# Side-chain changes in a nanobody against hydroxyacylglutathione hydrolase

A phenylalanine at the very end of the target chain sits beside the largely helical surface that this nanobody covers. The target is hydroxyacylglutathione hydrolase from Pseudomonadota. All structures and binding outcomes here are computed, and none has been measured.

Target sequence: MLSYNHSNFTVHQLPVLKDNYIYLIEAHASSALIVIDPAEAVSVRRACRELGKPLTHIFNTHHHWDHTDGNQSLKKDFGAVVIGAAHDAERIPGINLKVSEASPPLVDGLNIRVLDVAGHTRGHIAYLLDDALFCGDTLFGAGCGRLFEGTPAQMWQSLQKIAQLDGNTRIYCAHEYTLANLAFAVMVDPENSTLKERLARDSEKRQQDIPTIPSTIEIEKATNPFLRPLDAAFLSAYAAGKAVKPEALAVFTHIRQQKDHF

Starting nanobody: QVQLVESGGGMVQPGGSLRLSCAASGFTFSDYIMSWVRRAPGKGPEWVSVISPRNGPTSYADSVEGRFTISRDNAKNTLYLQMNSLKPEDTALYYCARLGGEHGGDSRSYWGQGTQVTVSS

Backbone model:
């Protein structure tokens, strides 16, 4: 379990399954202990024992089983409040409280926003707590989620919303996909020296079994091929080289198609 | 059980050539992204090259592009790095690496023990 300090809370990162991350948010000014996307209950119960605190809330970004399978067991064990998107509520196991951008969850000692970030699924949301974004399967290190239920236009809108956040915002995504994503990224953005430096640094981290997550908005905008269409020079060069319309959505869509077949 | 064994390093004069090999075992070699990483004395790791699964695309660090060629023989479970026009700056310990992936296998990067390349006049 690795821990990351923020001004008003501590984030605890639990690697589970092959490549999932469960996050626990421990409030400094209240007894709130929130789990994000509990893929399993056992690791969360162990972490709660190590922290000496009972779980109070379950936050789901979307309905997929590797983000929700711990919900019912943890709700039973702790009486935890299960929170998920109002427009996805029927698919969130054990949901108690339906939230939206207009109606975010209220948790003592924490300031929480909800972002609608459809694309991977049609009901996908992200939770923003100060300078911490919990974005599930929408944005990864150097990648973005496959489009199971959404369109390229929806995902592009969702990614633009995320990219407008402050550059020092830490990105707590749900999977350790960064190395594979960077290997693809250097194929589509070969002139990007910042990207090549990231690949070397993150390769060493993963050789030592060190997480590459959290990342930041700033590094993702500089290196993530699914955010690079925001850069006019990259957009023009990619569109010309691939004979694609020189429009951000068209380039994003082409990159997503290329990654799906990589 | 993942094993990566590099060979083919040695001493060479500037302008010379070397071919590095990496024998891979303990996994389905053709399904993985493979890479070369190097570490010069007193420096952090530098990514050199990457090759996609099977026989897909390749990419290179700016410092080696046009001089180095990565390739793989999936029938022999072997990764190669052909290094031409070698410079003193290329002096390093060269590692074969299996990158972790989105599509199976564990998310760790596995490195071999490395093979030394020394370029000096």
């Amino acid at each position: 379990m690795l821990s990351y300090n923020h001004s008003n809370f501590t984030v605890h990162q639990l690697p589970v399954l092959k490549d999932n991350y469960i996050y626990l948010i421990e409030a400094h000014a209240s007894s709130a202990l929130i789990v994000i996307d509990p893929a399993e209950a056992v690791s969360v119960r162990r972490a709660c024992r190590e922290l000496g605190k009972p779980l109070t809330h379950i936050f789901n970004t979307h309905h997929h089983w590797d983000h929700t399978d711990g919900n019912q067991s943890l709700k039973k064990d702790f009486g935890a409040v299960v929170i998920g998107a109002a427009h996805d509520a029927e698919r969130i196991p054990g949901i108690n409280l339906k939230v939206s951008e207009a109606s975010p969850p209220l948790v003592d000692g924490l300031n929480i926003r909800v972002l609608d970030v459809a694309g991977h699924t049609r009901g996908h949301i992200a939770y923003l707590l100060d300078d911490a974004l919990f974005c599930g399967d929408t944005l990864f290190g150097a990648g973005c989620g496959r489009l199971f239920e959404g369109t390229p236009a929806q995902m592009w809108q969702s990614l633009q919303k995320i990219a407008q956040l402050d550059g020092n915002t830490r990105i707590y995504c749900a999977h350790e996909y960064t190395l594979a994503n960077l290997a693809f990224a250097v194929m589509v953005d070969p002139e990007n020296s910042t990207l090549k430096e990231r690949l070397a640094r993150d390769s060493e981290k993963r050789q030592q079994d060190i997480p590459t997550i959290p990342s930041t908005i700033e590094i993702e905008k500089a290196t993530n091929p699914f955010l690079r269409p925001l850069d006019a020079a990259f957009l023009s060069a990619y569109a010309a080289g691939k004979a694609v319309k020189p429009e951000a959505l068209a380039v994003f869509t082409h990159i997503r198609q290329q990654k799906d077949h990589f | 059980q993942v094993q990566l064994v590099e060979s083919g390093g040695g001493m060479v004069q500037p302008g010379g050539s070397l071919r590095l090999s990496c024998a891979a075992s303990g996994f389905t070699f053709s399904d993985y992204i493979m890479s070369w990483v190097r570490r010069a004395p007193g420096k952090g790791p530098e990514w050199v090259s990457v090759i996609s699964p099977r026989n897909g695309p390749t990419s290179y660090a700016d410092s080696v592009e046009g001089r180095f060629t990565i390739s793989r023989d999936n029938a022999k479970n072997t990764l190669y790095l052909q290094m031409n026009s070698l410079k003193p700056e290329d002096t390093a310990l060269y590692y074969c690496a299996r990158l972790g992936g989105e599509h199976g296998g564990d998310s760790r990067s596995y490195w071999g023990q490395g093979t030394q390349v020394t370029v000096s006049s």

Numbering is sequential along each chain and follows no antibody scheme. Each trial alters the incumbent, the best design so far, and its changes are carried forward only where stated.

## CDR1 and the helical face

Trial 1 evaluates Ile33 to Met, and this binder is predicted to bind more weakly than the starting design. Isoleucine rests on target Ala180 and Ala183, whereas methionine leaves Ala180 and reaches target Phe262. A compact, branched side chain may suit the alanine surface better than a flexible one.

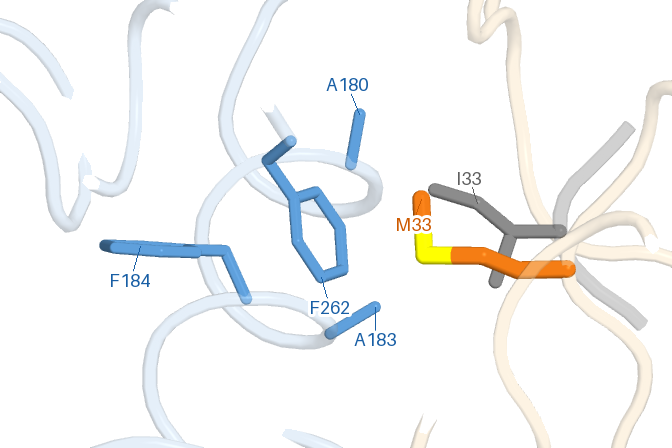
Ile33 to Met, with the old side chain in gray, the new one in orange, and target Ala180, Ala183, Phe184 and Phe262 in blue. In every panel, a dashed line is a polar contact in that particular model; a bond that most other predictions lack is treated as absent in the text.

## CDR3 and the surface around target Arg206

With Arg108 to Tyr in trial 2, predicted binding goes down. Arginine hydrogen-bonds to the backbone of target Gln207 and lies against target Asp209. Tyrosine bonds to Asp209 instead and touches target Arg206, while binder Gly100 and Glu102 lose contacts with target Ala180 and Tyr177, respectively. Removing a positive charge beside the aspartate may contribute.

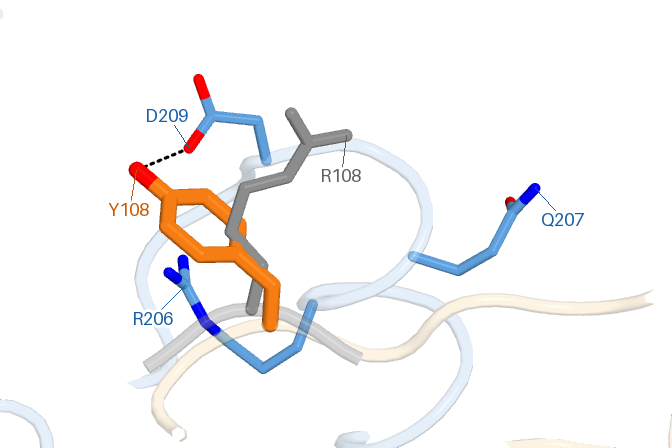
Arg108 to Tyr, with target Arg206, Gln207 and Asp209.

Under Gly105 to Gln in trial 3, the modelled interface becomes stronger, and the change is kept. Glycine grazes target Lys18, and glutamine has no lasting target contact. The same Gly100 and Glu102 contacts disappear as in trial 2, so their loss need not be harmful. The contacts do not explain the gain.

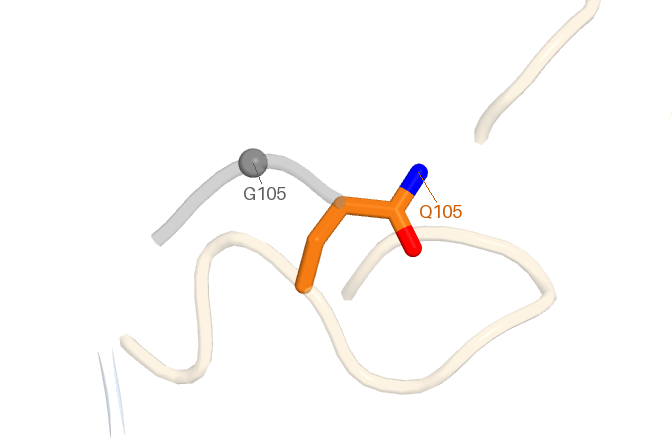
Gly105 to Gln, with the old binder laid onto the new pose and no target residue near enough to draw.

Predicted affinity decreases relative to the incumbent following Arg108 to Lys in trial 4. Here arginine bonds to the backbones of target Arg206 and Gln207 and rests on target Asp209, but lysine only brushes them. Charge alone appears insufficient, and arginine's broad array of hydrogen-bond donors probably matters.

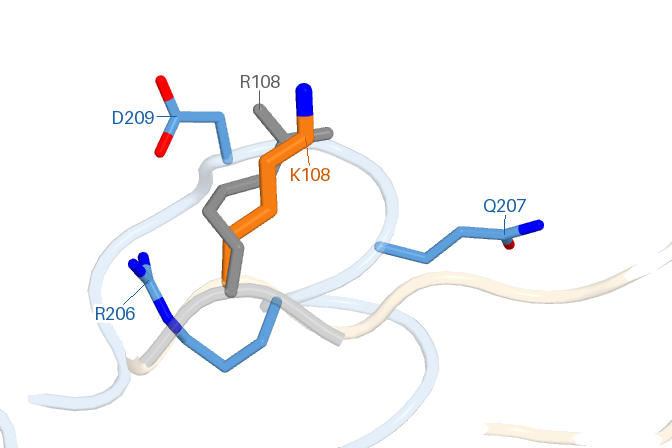
Arg108 to Lys, with target Arg206, Gln207 and Asp209.

Trial 5, Ser109 to Trp, counts as a large loss for predicted binding. Serine nestles against target Arg206 and Gln207, forming a backbone-to-backbone hydrogen bond with the former. The variant cannot be placed reliably on the target, which suggests that so close an approach leaves no room for an indole ring.

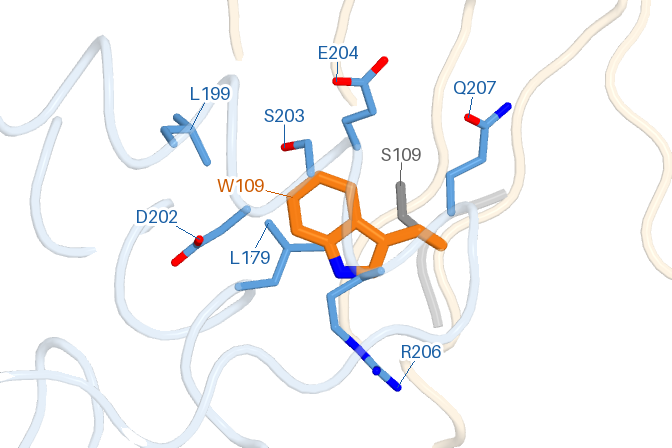
Ser109 to Trp, laid onto the earlier pose, with target Leu179, Leu199, Asp202, Ser203, Glu204, Arg206 and Gln207.

Trial 6 evaluates Gly104 to Tyr, which is predicted to bind about as strongly as the incumbent and is not kept. Glycine skims target Asp19, Glu176, Tyr177 and Ala180, and tyrosine skims only target Lys18. Contacts gained elsewhere, including a salt bridge from binder Glu102 to target Lys259, bring no evident net benefit.

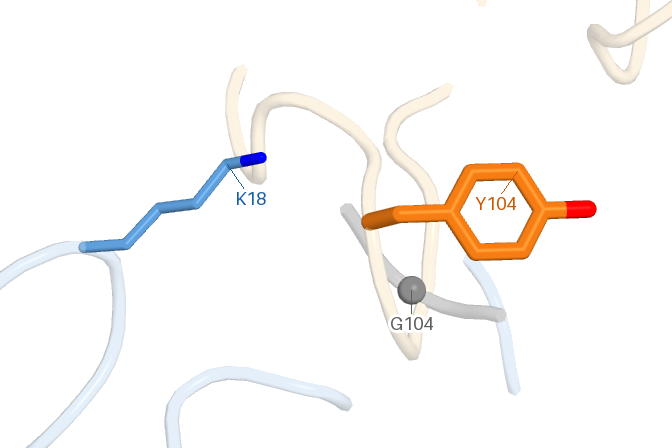
Gly104 to Tyr near target Lys18, with the old binder laid onto the new pose.

With Ser107 to Trp in trial 7, predicted binding goes down sharply. Serine touches target Glu176 and hydrogen-bonds to target Arg206 through both backbone and side chain. No dependable pose emerges for tryptophan, plausibly because it removes the hydroxyl and adds bulk.

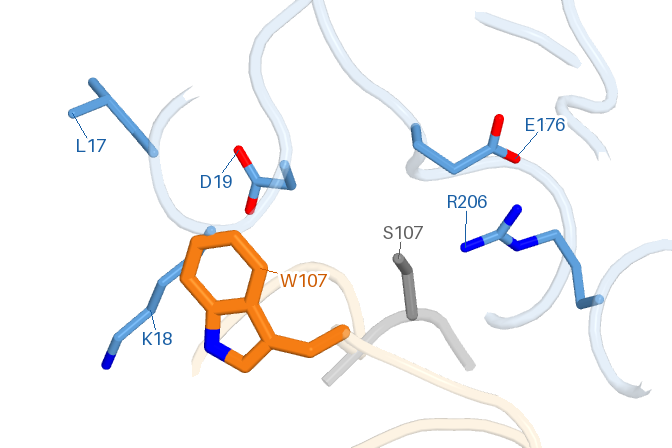
Ser107 to Trp, laid onto the earlier pose, with target Leu17, Lys18, Asp19, Glu176 and Arg206.

## CDR2 and CDR3 across the site

Under Ser52 to Phe, Leu99 to Val and Gly104 to Tyr in trial 8, the interface is predicted to become far weaker. In the incumbent, Ser52 meets target Phe262, Leu99 meets target Leu179, and Gly104 makes only glancing contacts. The variant's placement is uncertain, so no single change can be blamed.

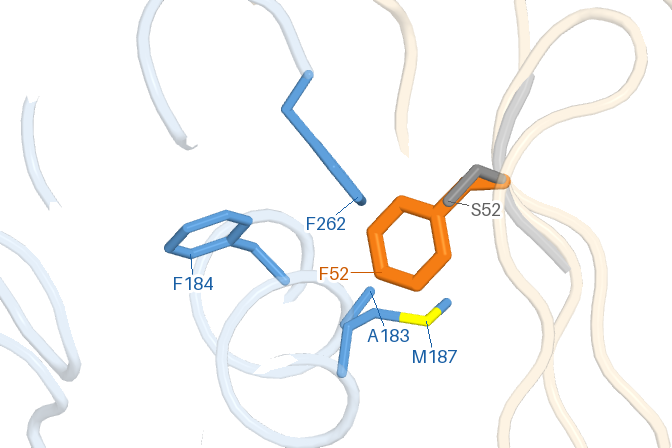
Ser52 to Phe, laid onto the earlier pose, with target Ala183, Phe184, Met187 and Phe262.

Computed affinity decreases following Ser52 to Tyr in trial 9. The ring keeps serine's contact with target Phe262 and adds target Ala183, Phe184 and Met187, but binder Arg108 loses its bond to target Gln207. That loss, or a hydroxyl in nonpolar surroundings, may outweigh the extra packing.

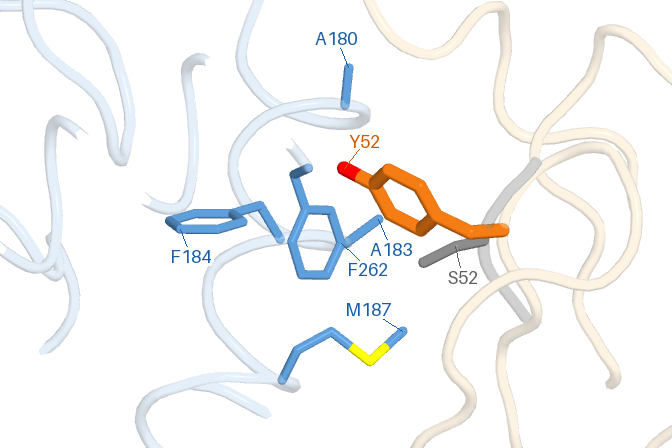
Ser52 to Tyr, with target Ala180, Ala183, Phe184, Met187 and Phe262.

Trial 10, combining Ser52 to Leu, Gly101 to Ile and Ser107 to Gly, counts as a large loss for predicted binding. The original residues touch target Phe262, graze target Ala180 and bond to target Arg206, respectively, while the variant has no trustworthy pose. Losing the Ser107 hydroxyl is a plausible cause, though it is not isolated here.

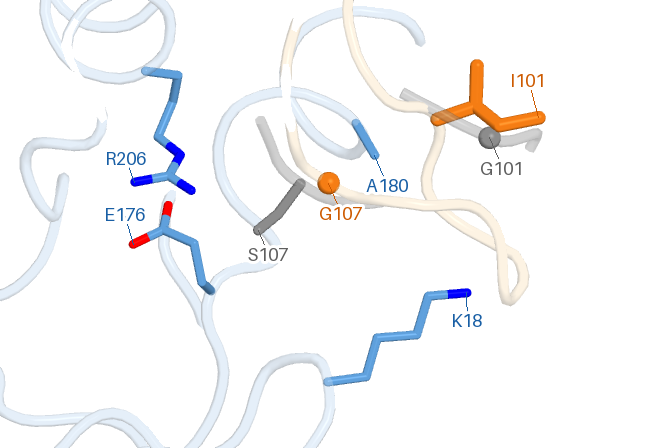
Ser107 to Gly and Gly101 to Ile, with target Lys18, Glu176, Ala180 and Arg206.

Trial 11 evaluates Pro57 to Ala, Ser59 to Asp and Ser107 to Lys, and this binder is predicted to bind far more weakly than the incumbent. Alanine preserves proline's contact with target Met187, but aspartate loses serine's hydrogen bond to the backbone of target Val186. Lysine gains a salt bridge to target Asp19 while giving up the side-chain bond to target Arg206. The new contacts apparently cannot replace the bonds of the two serines, although their separate contributions are unknown.

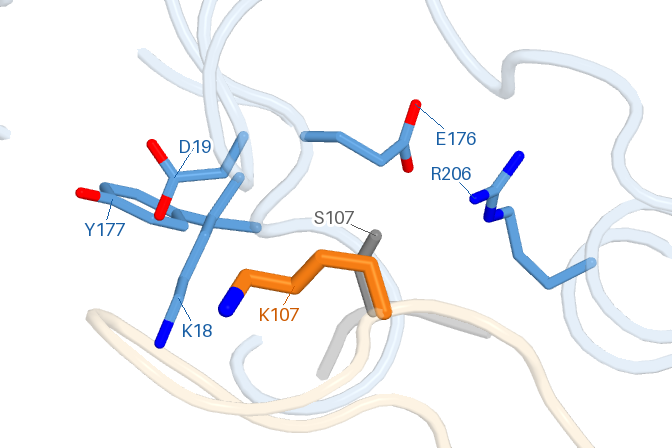
Ser107 to Lys, with target Lys18, Asp19, Glu176, Tyr177 and Arg206.

With Pro57 to Arg, Gly101 to Leu and His103 to Gly in trial 12, predicted binding goes down. Arginine stays on target Met187 but nears the like charge of target Lys242, and leucine, like the glycine it replaces, makes little contact. Binder residue 103 trades a faint touch on target Arg146 for a backbone bond to target Tyr177. The pose shifts and binder Ser107 lets go of target Glu176 and Arg206, which may explain the decline.

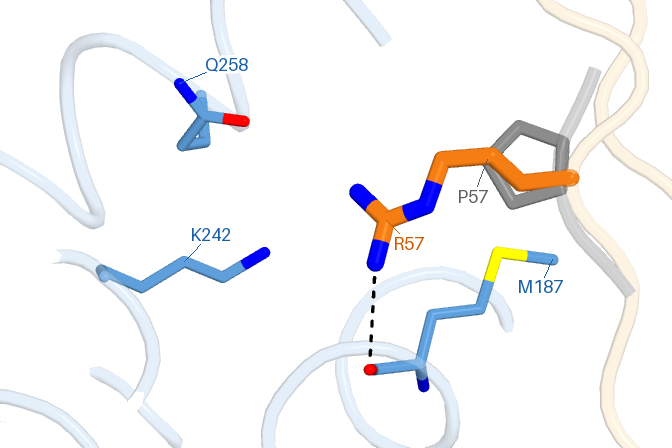
Pro57 to Arg, with target Met187, Lys242 and Gln258.

## CDR3 near target Asp19 and Leu179

Under Gly104 to Arg in trial 13, the modelled interface becomes weaker. Glycine's light contacts give way to a passing touch on target Lys18. Charge repulsion is possible, but such sparse contacts do not settle the cause.

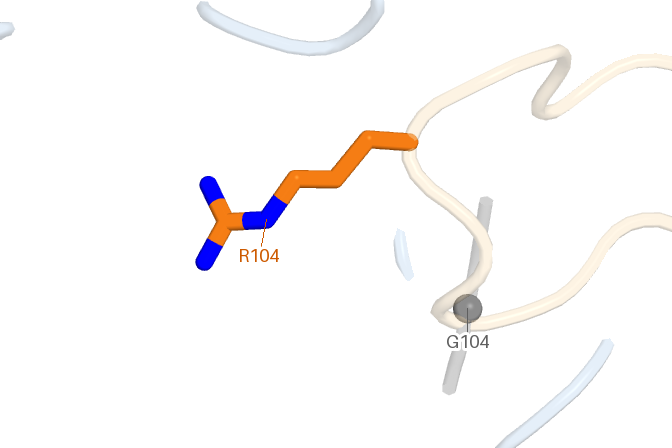
Gly104 to Arg, with the old binder laid onto the new pose and no target residue within drawing range.

Predicted affinity decreases following Leu99 to Ile in trial 14. Both isomers lie against target Leu179, so the contacts leave the difference unexplained.

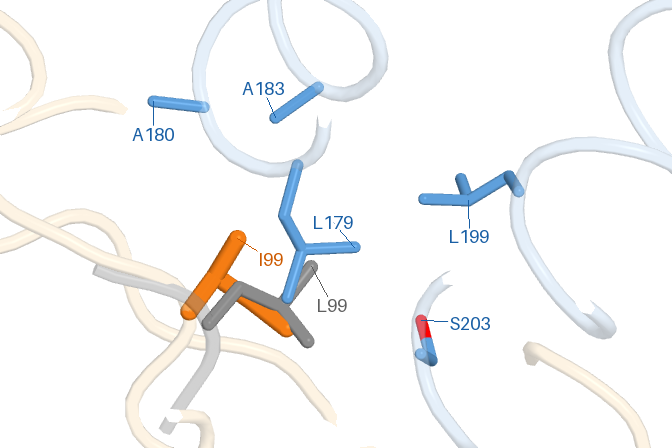
Leu99 to Ile, with target Leu179, Ala180, Ala183, Leu199 and Ser203.

## CDR2 and CDR3 along the target's Met187 helix

Trial 15, combining Pro57 to Lys, Leu99 to Val and Gly104 to Tyr, counts as a gain for predicted binding, and all three changes are kept. Lysine leaves target Met187 and approaches target Lys242, valine maintains contact with target Leu179, and the tyrosine backbone bonds to target Asp19. Binder Ile33 and Glu102 also gain packing. Tyrosine alone is about neutral in trial 6, so the credit belongs to the combination.

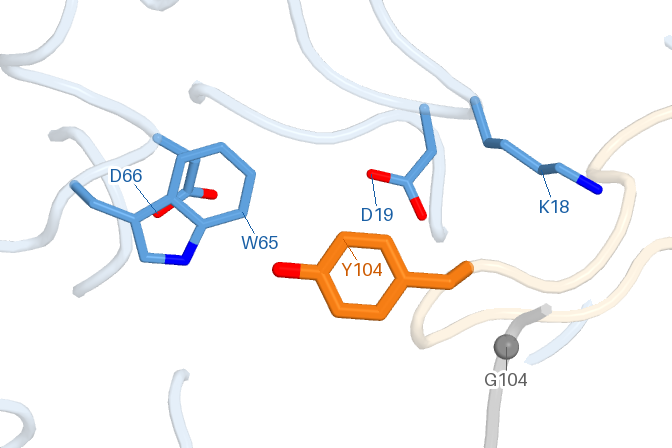
Gly104 to Tyr, with the old binder laid onto the new pose, near target Lys18, Asp19, Trp65 and Asp66.

Trial 16 evaluates Ser52 to Phe, which is predicted to bind far more strongly than the incumbent and is kept. Where serine reaches only target Phe262, phenylalanine also covers target Ala183, Phe184 and Met187, a nonpolar patch that plausibly suits its ring. Binder Asn55 gains a bond to the backbone of target Phe262, and binder Lys57 settles against target Met187.

This design differs from the trial 8 variant only in having lysine rather than proline at position 57, so that position strongly affects the predicted outcome. Proline may restrict how CDR2 accommodates a ring, which could also bear on the tyrosine in trial 9.

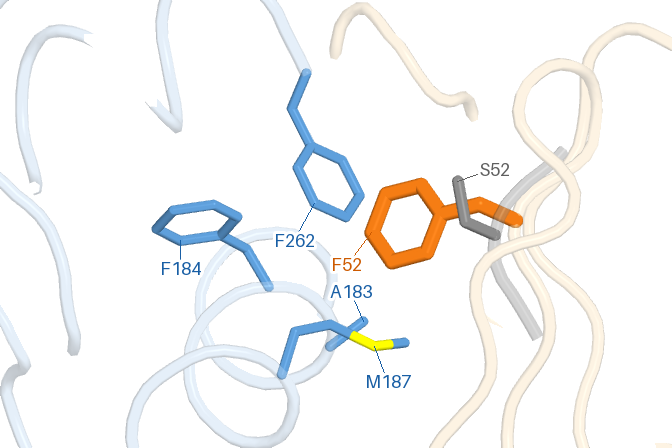
Ser52 to Phe, with target Ala183, Phe184, Met187 and Phe262.

## The whole interface

The best design overall comes from trial 16 and is predicted to bind far more strongly than the start. It carries Phe52, Lys57, Val99, Tyr104 and Gln105.

Final sequence: QVQLVESGGGMVQPGGSLRLSCAASGFTFSDYIMSWVRRAPGKGPEWVSVIFPRNGKTSYADSVEGRFTISRDNAKNTLYLQMNSLKPEDTALYYCARVGGEHYQDSRSYWGQGTQVTVSS

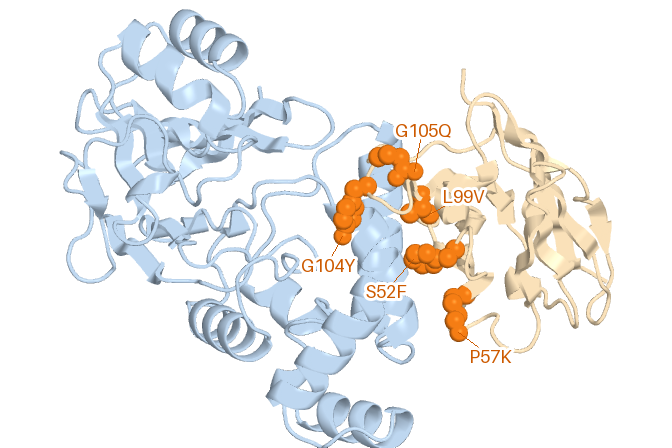
The final complex, with the target in pale blue, the binder in pale orange, and side chains that differ from the start as orange spheres.

The predictions favor small polar residues at binder positions 107 and 109, where serines hold target Arg206, with arginine between them bonding to the target backbone. They favor phenylalanine at 52 against the patch around target Phe262, when accompanied by binder Lys57, Val99 and Tyr104. In that setting Tyr104 lies on target Tyr177 and Ala180 and hydrogen-bonds to target Asn181 and Lys259. Binder Gln105 is favored despite having no steady contact.

Binder Ile33 and Ser59 supply compact packing and a hydrogen bond to the target backbone. The framework, untested here, packs through Trp47 and Trp111 and forms salt bridges from Arg39 and Asp62 to target Glu204 and Lys196, respectively.

In the binder, the predictions disfavor bulk at 107 or 109, lysine or tyrosine at 108, methionine at 33, isoleucine at 99, arginine at 104, and an aromatic ring at 52 while proline remains at 57.